Biochemist: Our target is a bacterial PIN domain-containing protein: MRLLLDTVILIYAVESPERLSKRAIAALENPENILELSAVSLSEIAIKTALGKLKVSAALARQAVEDLDIRILPYTAGHAFHLFDLPLHHSDPFDRQIIAQAMHERIPIVTCDEKFSLYNGIKLVW

The starting design is a 66-residue minibinder: MAFDSAEEIARAMERAKSEGDVEAFAFLLIVFRRNLYRFPPSPEEVEEFEREAEEMWEELKRELAQ

Structure prediction before any mutation:
């Protein structure tokens, strides 16, 4: 099944794997799952690393994507238009864009963020 | 770099273990288990990897509990 990874899931996998739930680890380990990461997540990592809030280099992020066979999901106008109708449960613009993508594509999100459960019609893995 | 064999993943895991990089080891374990169907190891190799992986995972949990 297609699974969209929340940004923090990639970060945990490379920096703090003990923070991943057993269900998240099982989802990452299952080769029948097509793991996807939003292009927005790469931007989020780059921006937060530049601000000193994360310590994930471009090389480390690229390596993790390659090692897990993660497909990068482009952020399209169709995804952005879905954002116009997204309820305001989050203030984080990266999270809102990722949620809009998951709803538009109708794919589950792997996330530890309880606020994601506030959106109707989205499946979560944690 | 993409891995072409279970032995390549295992060698990367052994390097992480020898360097004490428990986070890299845990990440590589996910990669290893995800790729078992592509690179079927011998039963003996599976048992050894599973033993080493469990030991390192328990070590990671112990280090964080301190």
């Amino acid at each position: 099944m297609r699974l969209l990874l929340d940004t923090v899931i990639l970060i945990y996998a490379v920096e703090s794997p003990e923070r991943l739930s057993k269900r998240a680890i099982a989802a990452l380990e299952n080769p029948e799952n097509i793991l996807e990461l939003s292009a927005v997540s790469l931007s989020e990592i780059a921006i937060k690393t530049a601000l000193g809030k994360l310590k994930v280099s471009a090389a480390l992020a690229r390596q993790a994507v390659e090692d897990l066979d993660i497909r990068i999901l482009p952020y399209t106008a169709g995804h952005a238009f879905h954002l116009f109708d997204l309820p305001l449960h989050h203030s984080d613009p990266f999270d809102r864009q990722i949620i809009a993508q998951a709803m538009h594509e109708r794919i589950p999100i792997v996330t530890c963020d309880e606020k994601f459960s506030l959106y109707n019609g989205i499946k979560l893995v944690w | 770099m993409a891995f072409d064999s279970a032995e390549e993943i295992a060698r990367a895991m052994e390097r992480a273990k020898s360097e004490g990089d428990v986070e890299a080891f845990a990440f590589l374990l996910i990669v290893f288990r995800r790729n078992l169907y592509r690179f079927p190891p011998s039963p003996e190799e599976v048992e050894e990897f599973e033993r080493e992986a469990e030991e390192m995972w328990e070590e990671l949990k112990r280090e964080l509990a301190q």

How does it sit on the target?

Structural biologist: Mainly through its second helix. Binder F27 and V31 lie against a largely nonpolar patch around target L68, while binder R33 and R34 meet the stretch around target E29. The binder's N-terminus reaches target Q63 and D67, and its third helix leans on target E18. These structures and all effects on binding are a prediction model's presumably reasonable guesses, not measurements.

Biochemist: Let's call the best design so far the template. What do A2R and F49Y do to it?

Structural biologist: A2 only grazes target E66, and F49 has no consistent target contact. The pair is predicted to be neutral, so the template stays. R2 rests against target Q63 and forms a salt bridge with D67, while Y49 stays off the interface. Binder Y37 loses target P31, which may offset the gain.

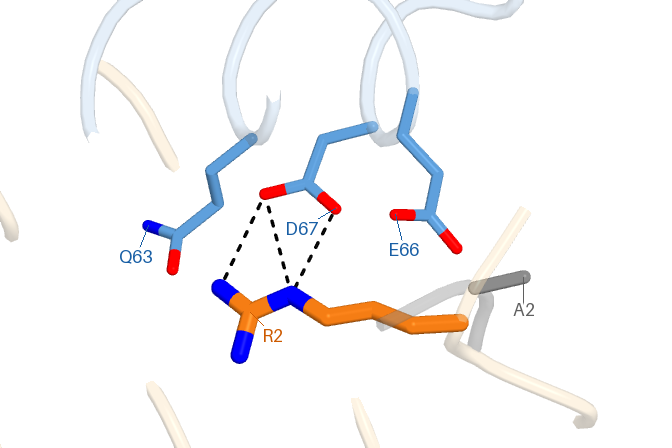
A2R beside target Q63, E66 and D67, with the old side chain gray, the new one orange and target residues blue. Here and below, any dashes link polar atoms that lie close in one sampled model; some don't hold up in repeat predictions, and the text doesn't count them.

Biochemist: What about R34Y, W57M and L64H?

Structural biologist: R34 hydrogen-bonds to the backbone of target L28, N30, N33 and L68. W57 touches target P17, E18 and I25, and L64 touches target E18. This trial is predicted to be damaging, and the binder has no reliable placement. Tyrosine probably cannot reproduce arginine's spread of hydrogen bonds, though the third-helix substitutions may also contribute.

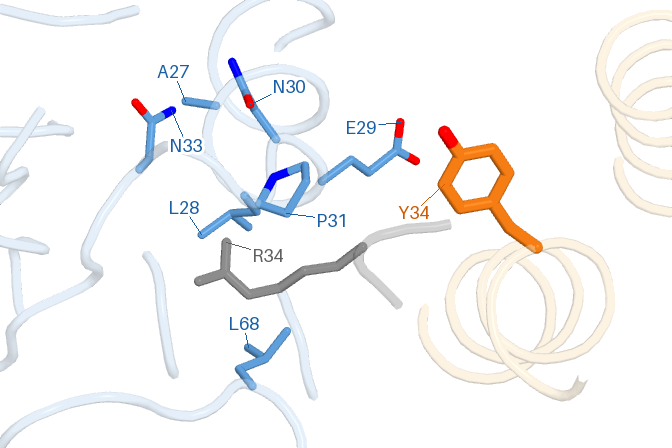
R34Y overlaid on the template's pose, near target L28, N30, N33 and L68.

Biochemist: And R33T with L64N?

Structural biologist: R33 forms a salt bridge with target E29, and L64 lies against target E18. The variant is predicted to bind worse, and its position is uncertain. Short, uncharged threonine cannot keep that salt bridge, which is a plausible cause but inseparable here from L64N.

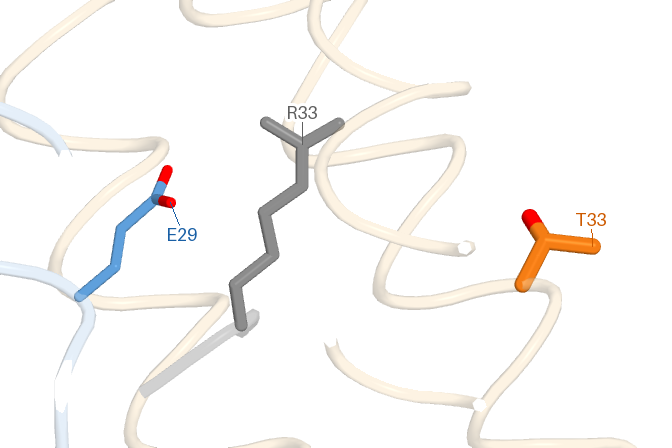
R33T overlaid on the template's pose, beside target E29.

Biochemist: How do E23M, A26L and R34E fare?

Structural biologist: E23 touches target E15 and P17, A26 also meets that proline, and R34 holds the target backbone. Together the substitutions are predicted to destabilize the complex, and no dependable arrangement emerges. Glutamate cannot donate hydrogen bonds to backbone carbonyls and may repel them, so R34E is a reasonable suspect.

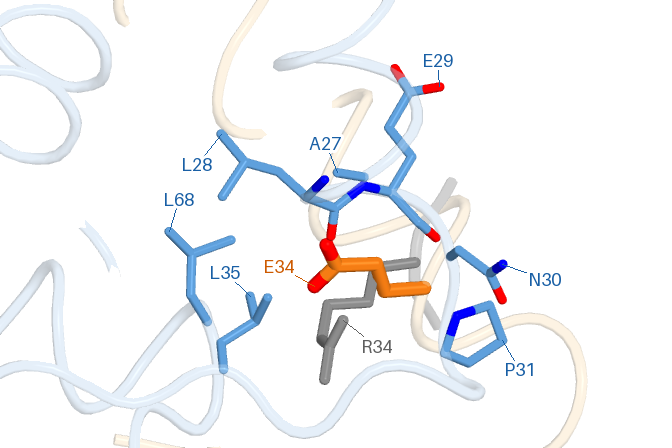
R34E overlaid on the template's pose, near target L28, E29, N30 and P31.

Biochemist: What happens with E23I and N35H?

Structural biologist: E23 sits against target E15 and P17, while N35 just brushes target D67 and D69. The pair is predicted to be beneficial, and both enter the template. I23 keeps the same partners, and H35 makes no lasting contact. Binder Y37 gains target E29 and binder R38 gains target P31, though R34 loses its hydrogen bond to target L68. Removing a negative charge beside target E15 may help, but neither substitution is isolated.

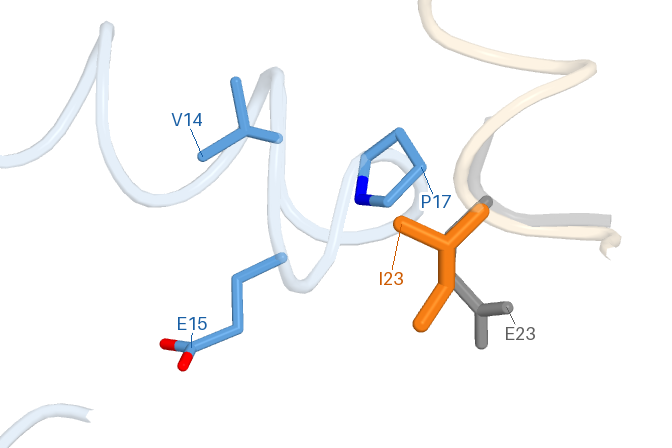
E23I beside target V14, E15 and P17.

Biochemist: From there, what about I23M, F27Y and R38E?

Structural biologist: I23 touches target E15 and P17, and F27 nestles among target A13, V14, A64, D67 and L68. R38 meets target P31 and pairs with target D69. This trial is predicted to be strongly deleterious, leaving the binding geometry unresolved. Tyrosine may push a hydroxyl into a nonpolar patch, and glutamate may repel target D69.

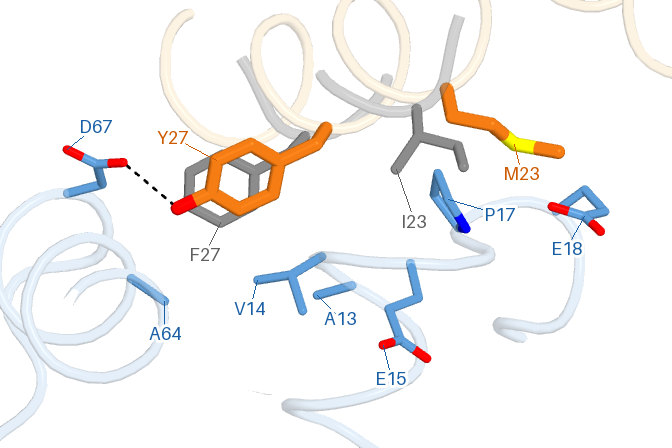
F27Y and I23M with target A13, V14, E15, P17, A64 and D67.

Biochemist: And F3K, A26L and R33H?

Structural biologist: F3 lies on target D67, A26 on target P17, and R33 pairs with target E29. The variant is predicted to bind far worse, with no trustworthy view of its contacts. Histidine is shorter than arginine and mostly uncharged, so it probably gives up the salt bridge. A26L has also appeared in a losing combination before, so the blame remains open.

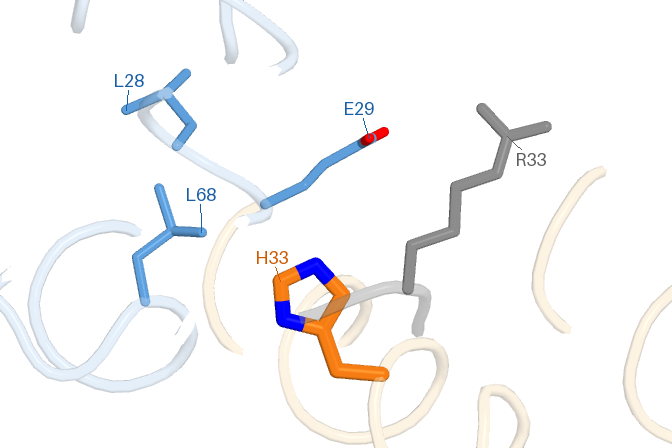
R33H overlaid on the template's pose, near target L28, E29 and L68.

Biochemist: What do A2V and R33V do?

Structural biologist: In this template A2 contacts target E66 and D67, and R33 still pairs with target E29. The substitutions are predicted to be severely damaging, and the binder cannot be placed with confidence. Threonine, histidine and valine at binder position 33 all accompany losses, suggesting that the long, positive side chain matters, although it never changes alone.

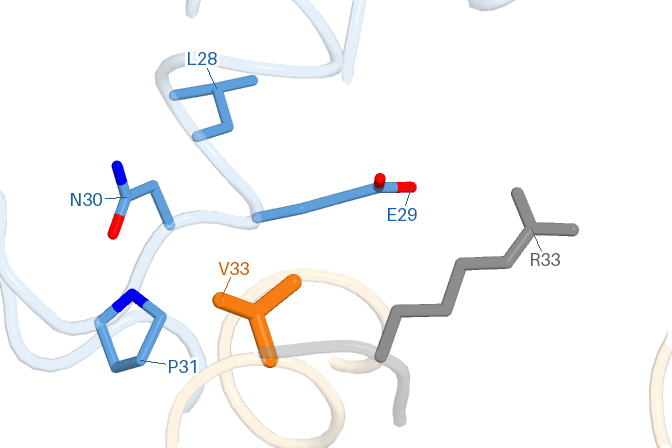
R33V overlaid on the template's pose, near target L28, E29, N30 and P31.

Biochemist: How about F27L and V31I?

Structural biologist: F27 covers the patch around target A13, V14 and A64, and shares target D67 and L68 with binder V31. The pair is predicted to destabilize the complex greatly, and the new contacts are unclear. Both replacements are hydrophobic, so shape is the likely issue: leucine may underfill the ring's space, or isoleucine may crowd its neighbours.

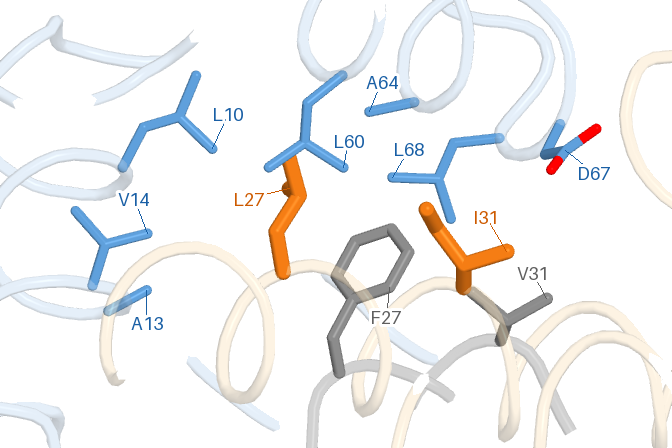
F27L and V31I with target A13, V14, A64, D67 and L68.

Biochemist: What does R34W do alone?

Structural biologist: R34 hydrogen-bonds to the backbone of target L28, N30 and N33 and lies along target E29, P31 and L35. The substitution is predicted to be highly deleterious, with no settled binding mode. Here the loss belongs to this one position. A bulky indole with a single donor presumably cannot replace a guanidinium group that reaches several carbonyls.

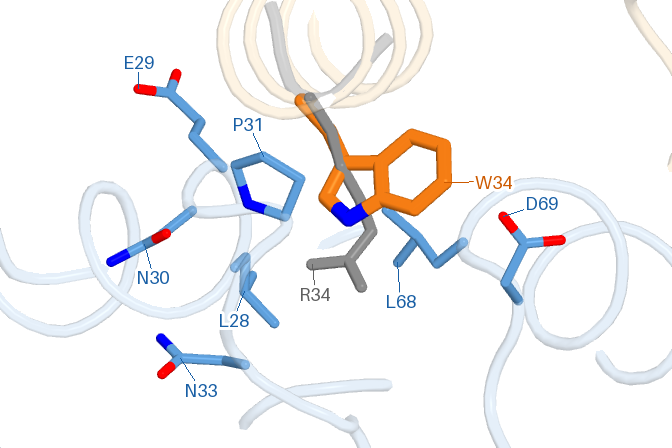
R34W overlaid on the template's pose, near target L28, N30, P31 and N33.

Biochemist: And A26Q alone?

Structural biologist: A26 touches target P17. Glutamine is predicted to be advantageous and joins the template. It touches the same proline, while binder I30 loses contact with target E29. The contacts do not explain the improvement.

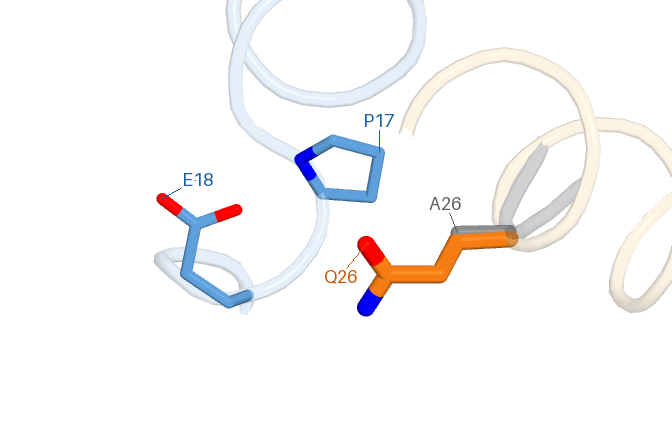
A26Q beside target P17 and E18.

Biochemist: What about A2R together with P40V?

Structural biologist: A2 contacts target E66 and D67, while P40 sits in a binder loop with no regular target partner. The variant is predicted to bind better, and both substitutions are kept. R2 touches target Q63, forms a salt bridge with target D67 and makes a backbone hydrogen bond to target E66. Binder H35 gains a hydrogen bond to the backbone of target D67, and binder I30 and R34 pick up target E29 and L68, respectively. The charge pairing may help, but A2R with F49Y was neutral, so P40V or the changed template could matter too.

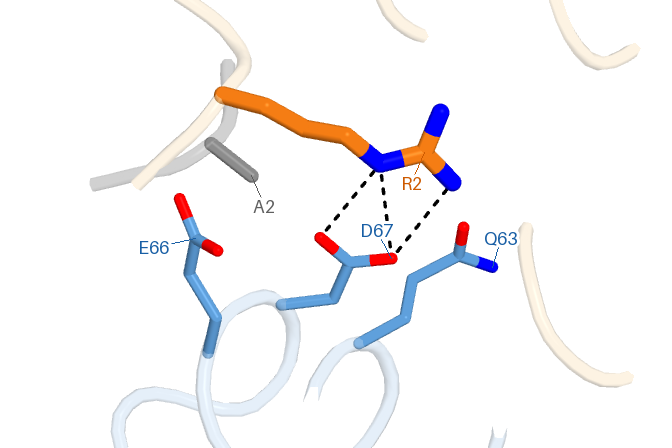
A2R beside target Q63, E66 and D67.

Biochemist: How do I23S, Y37R and S42D fare?

Structural biologist: I23 rests on target E15 and P17, Y37 rests on target P31, and the binder's loop residue S42 has no stable contact. The combination is predicted to stabilize the complex and becomes the template. S23 hydrogen-bonds to the backbone of target E15, R37 keeps target P31 and adds a salt bridge to E29, and D42 stays clear. Binder R38 regains target P31 and D69, while R34 lets go of target L68. The new polar contacts plausibly help, though no single substitution can take the credit.

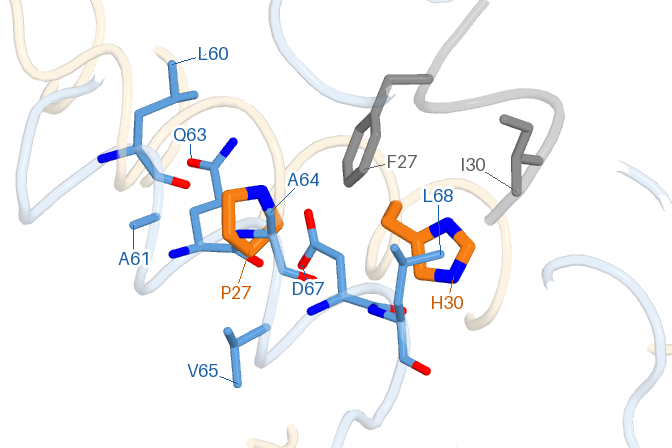
F27P and I30H overlaid on the template's pose, near target A64, D67 and L68.

Biochemist: Before building on that, what do F27P and I30H do to the preceding template, the one with I23, Y37 and S42?

Structural biologist: F27 occupies the nonpolar patch, and I30 lies against target L28 and E29. That pair is predicted to be very damaging, with no reliable docking, and is not carried forward. Proline removes the aromatic ring and probably distorts the second helix, while histidine puts a polar ring beside target L28. The template remains the design with S23, R37 and D42.

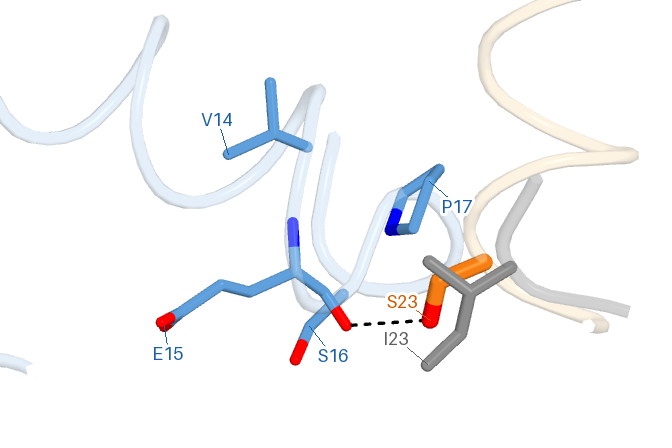
I23S beside target V14, E15, S16 and P17.

Biochemist: On that template, what about F27I, R34K and R37V?

Structural biologist: F27 fills its patch, R34 bonds to the target backbone, and R37 contacts target E29 and P31. The variant is predicted to bind much worse. I27 reaches only target A13 and L68. K34 touches target E29 and L68 without the backbone hydrogen bonds, and V37 keeps target P31 but loses the salt bridge. Positive charge alone seems insufficient at binder position 34, though the reduced packing at 27 could matter as much.

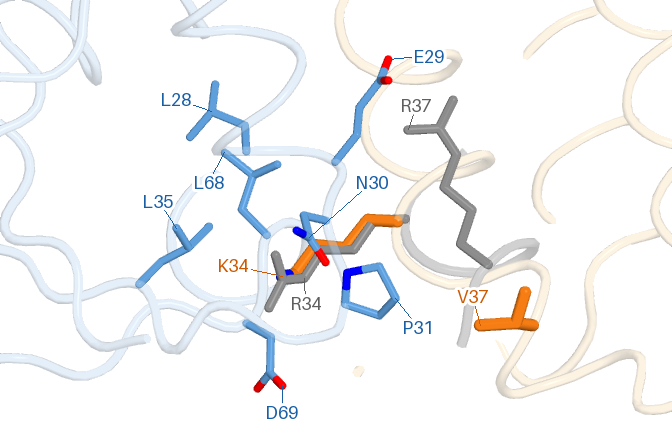
R34K and R37V with target L28, E29, N30, P31 and L68.

Biochemist: And R37M by itself?

Structural biologist: R37 pairs with target E29 and touches target P31. Methionine is predicted to be tolerated, with no clear gain, so the template keeps arginine. M37 makes no persistent contact, while binder R34 recovers its hydrogen bond to target L68. The salt bridge from position 37 appears dispensable, perhaps because binder R33 already pairs with the same glutamate.

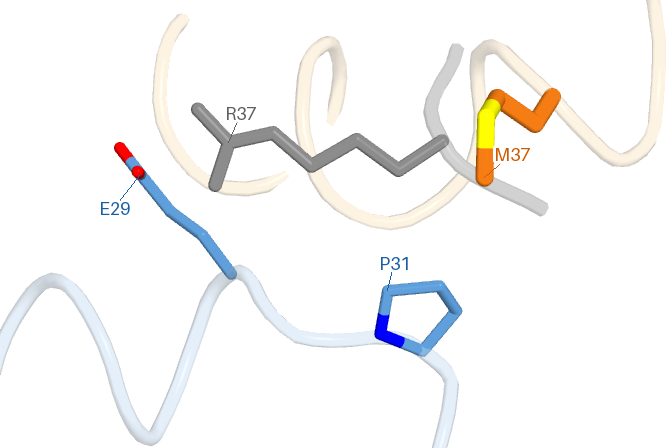
R37M beside target E29 and P31.

Biochemist: Which design is best overall?

Structural biologist: The one carrying A2R, E23S, A26Q, N35H, Y37R, P40V and S42D. It is predicted to bind far better than the start, with a confidently modelled interface.

Its sequence is: MRFDSAEEIARAMERAKSEGDVSAFQFLLIVFRRHLRRFVPDPEEVEEFEREAEEMWEELKRELAQ

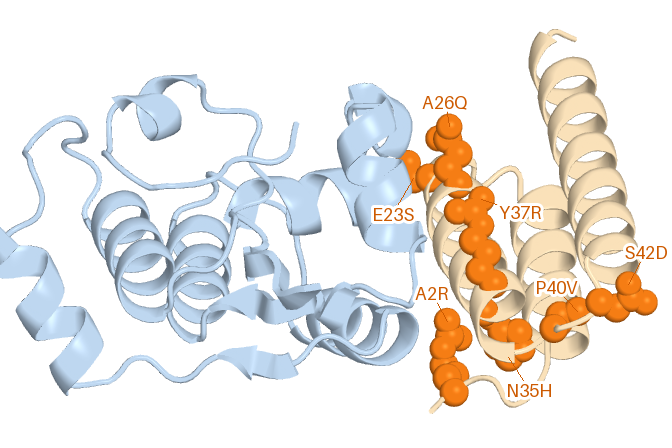
The whole final complex, with the target pale blue, the binder pale orange and side chains that differ from the start as orange spheres.

Biochemist: So what does this target want from a binder?

Structural biologist: The predictions favor a helix with a closely fitted nonpolar centre and arginines alongside it. Binder F27 covers target A13, V14, A64 and L68, supported by binder I30 and V31. Arginine at binder position 34 has the most direct support, reaching the backbone of target L28, N30 and N33. Binder R33, R38 and R2 complement target E29, D69 and D67, respectively, while position 37 accepts methionine as well as arginine. Near target E15 and P17, the favored designs have uncharged serine or isoleucine at binder position 23 and glutamine at 26.

The predictions argue against replacing binder R34. They also disfavor shorter, uncharged residues at 33, an acid at 38, and swapping F27 for tyrosine, proline or an aliphatic residue, although those warnings rest on combined substitutions.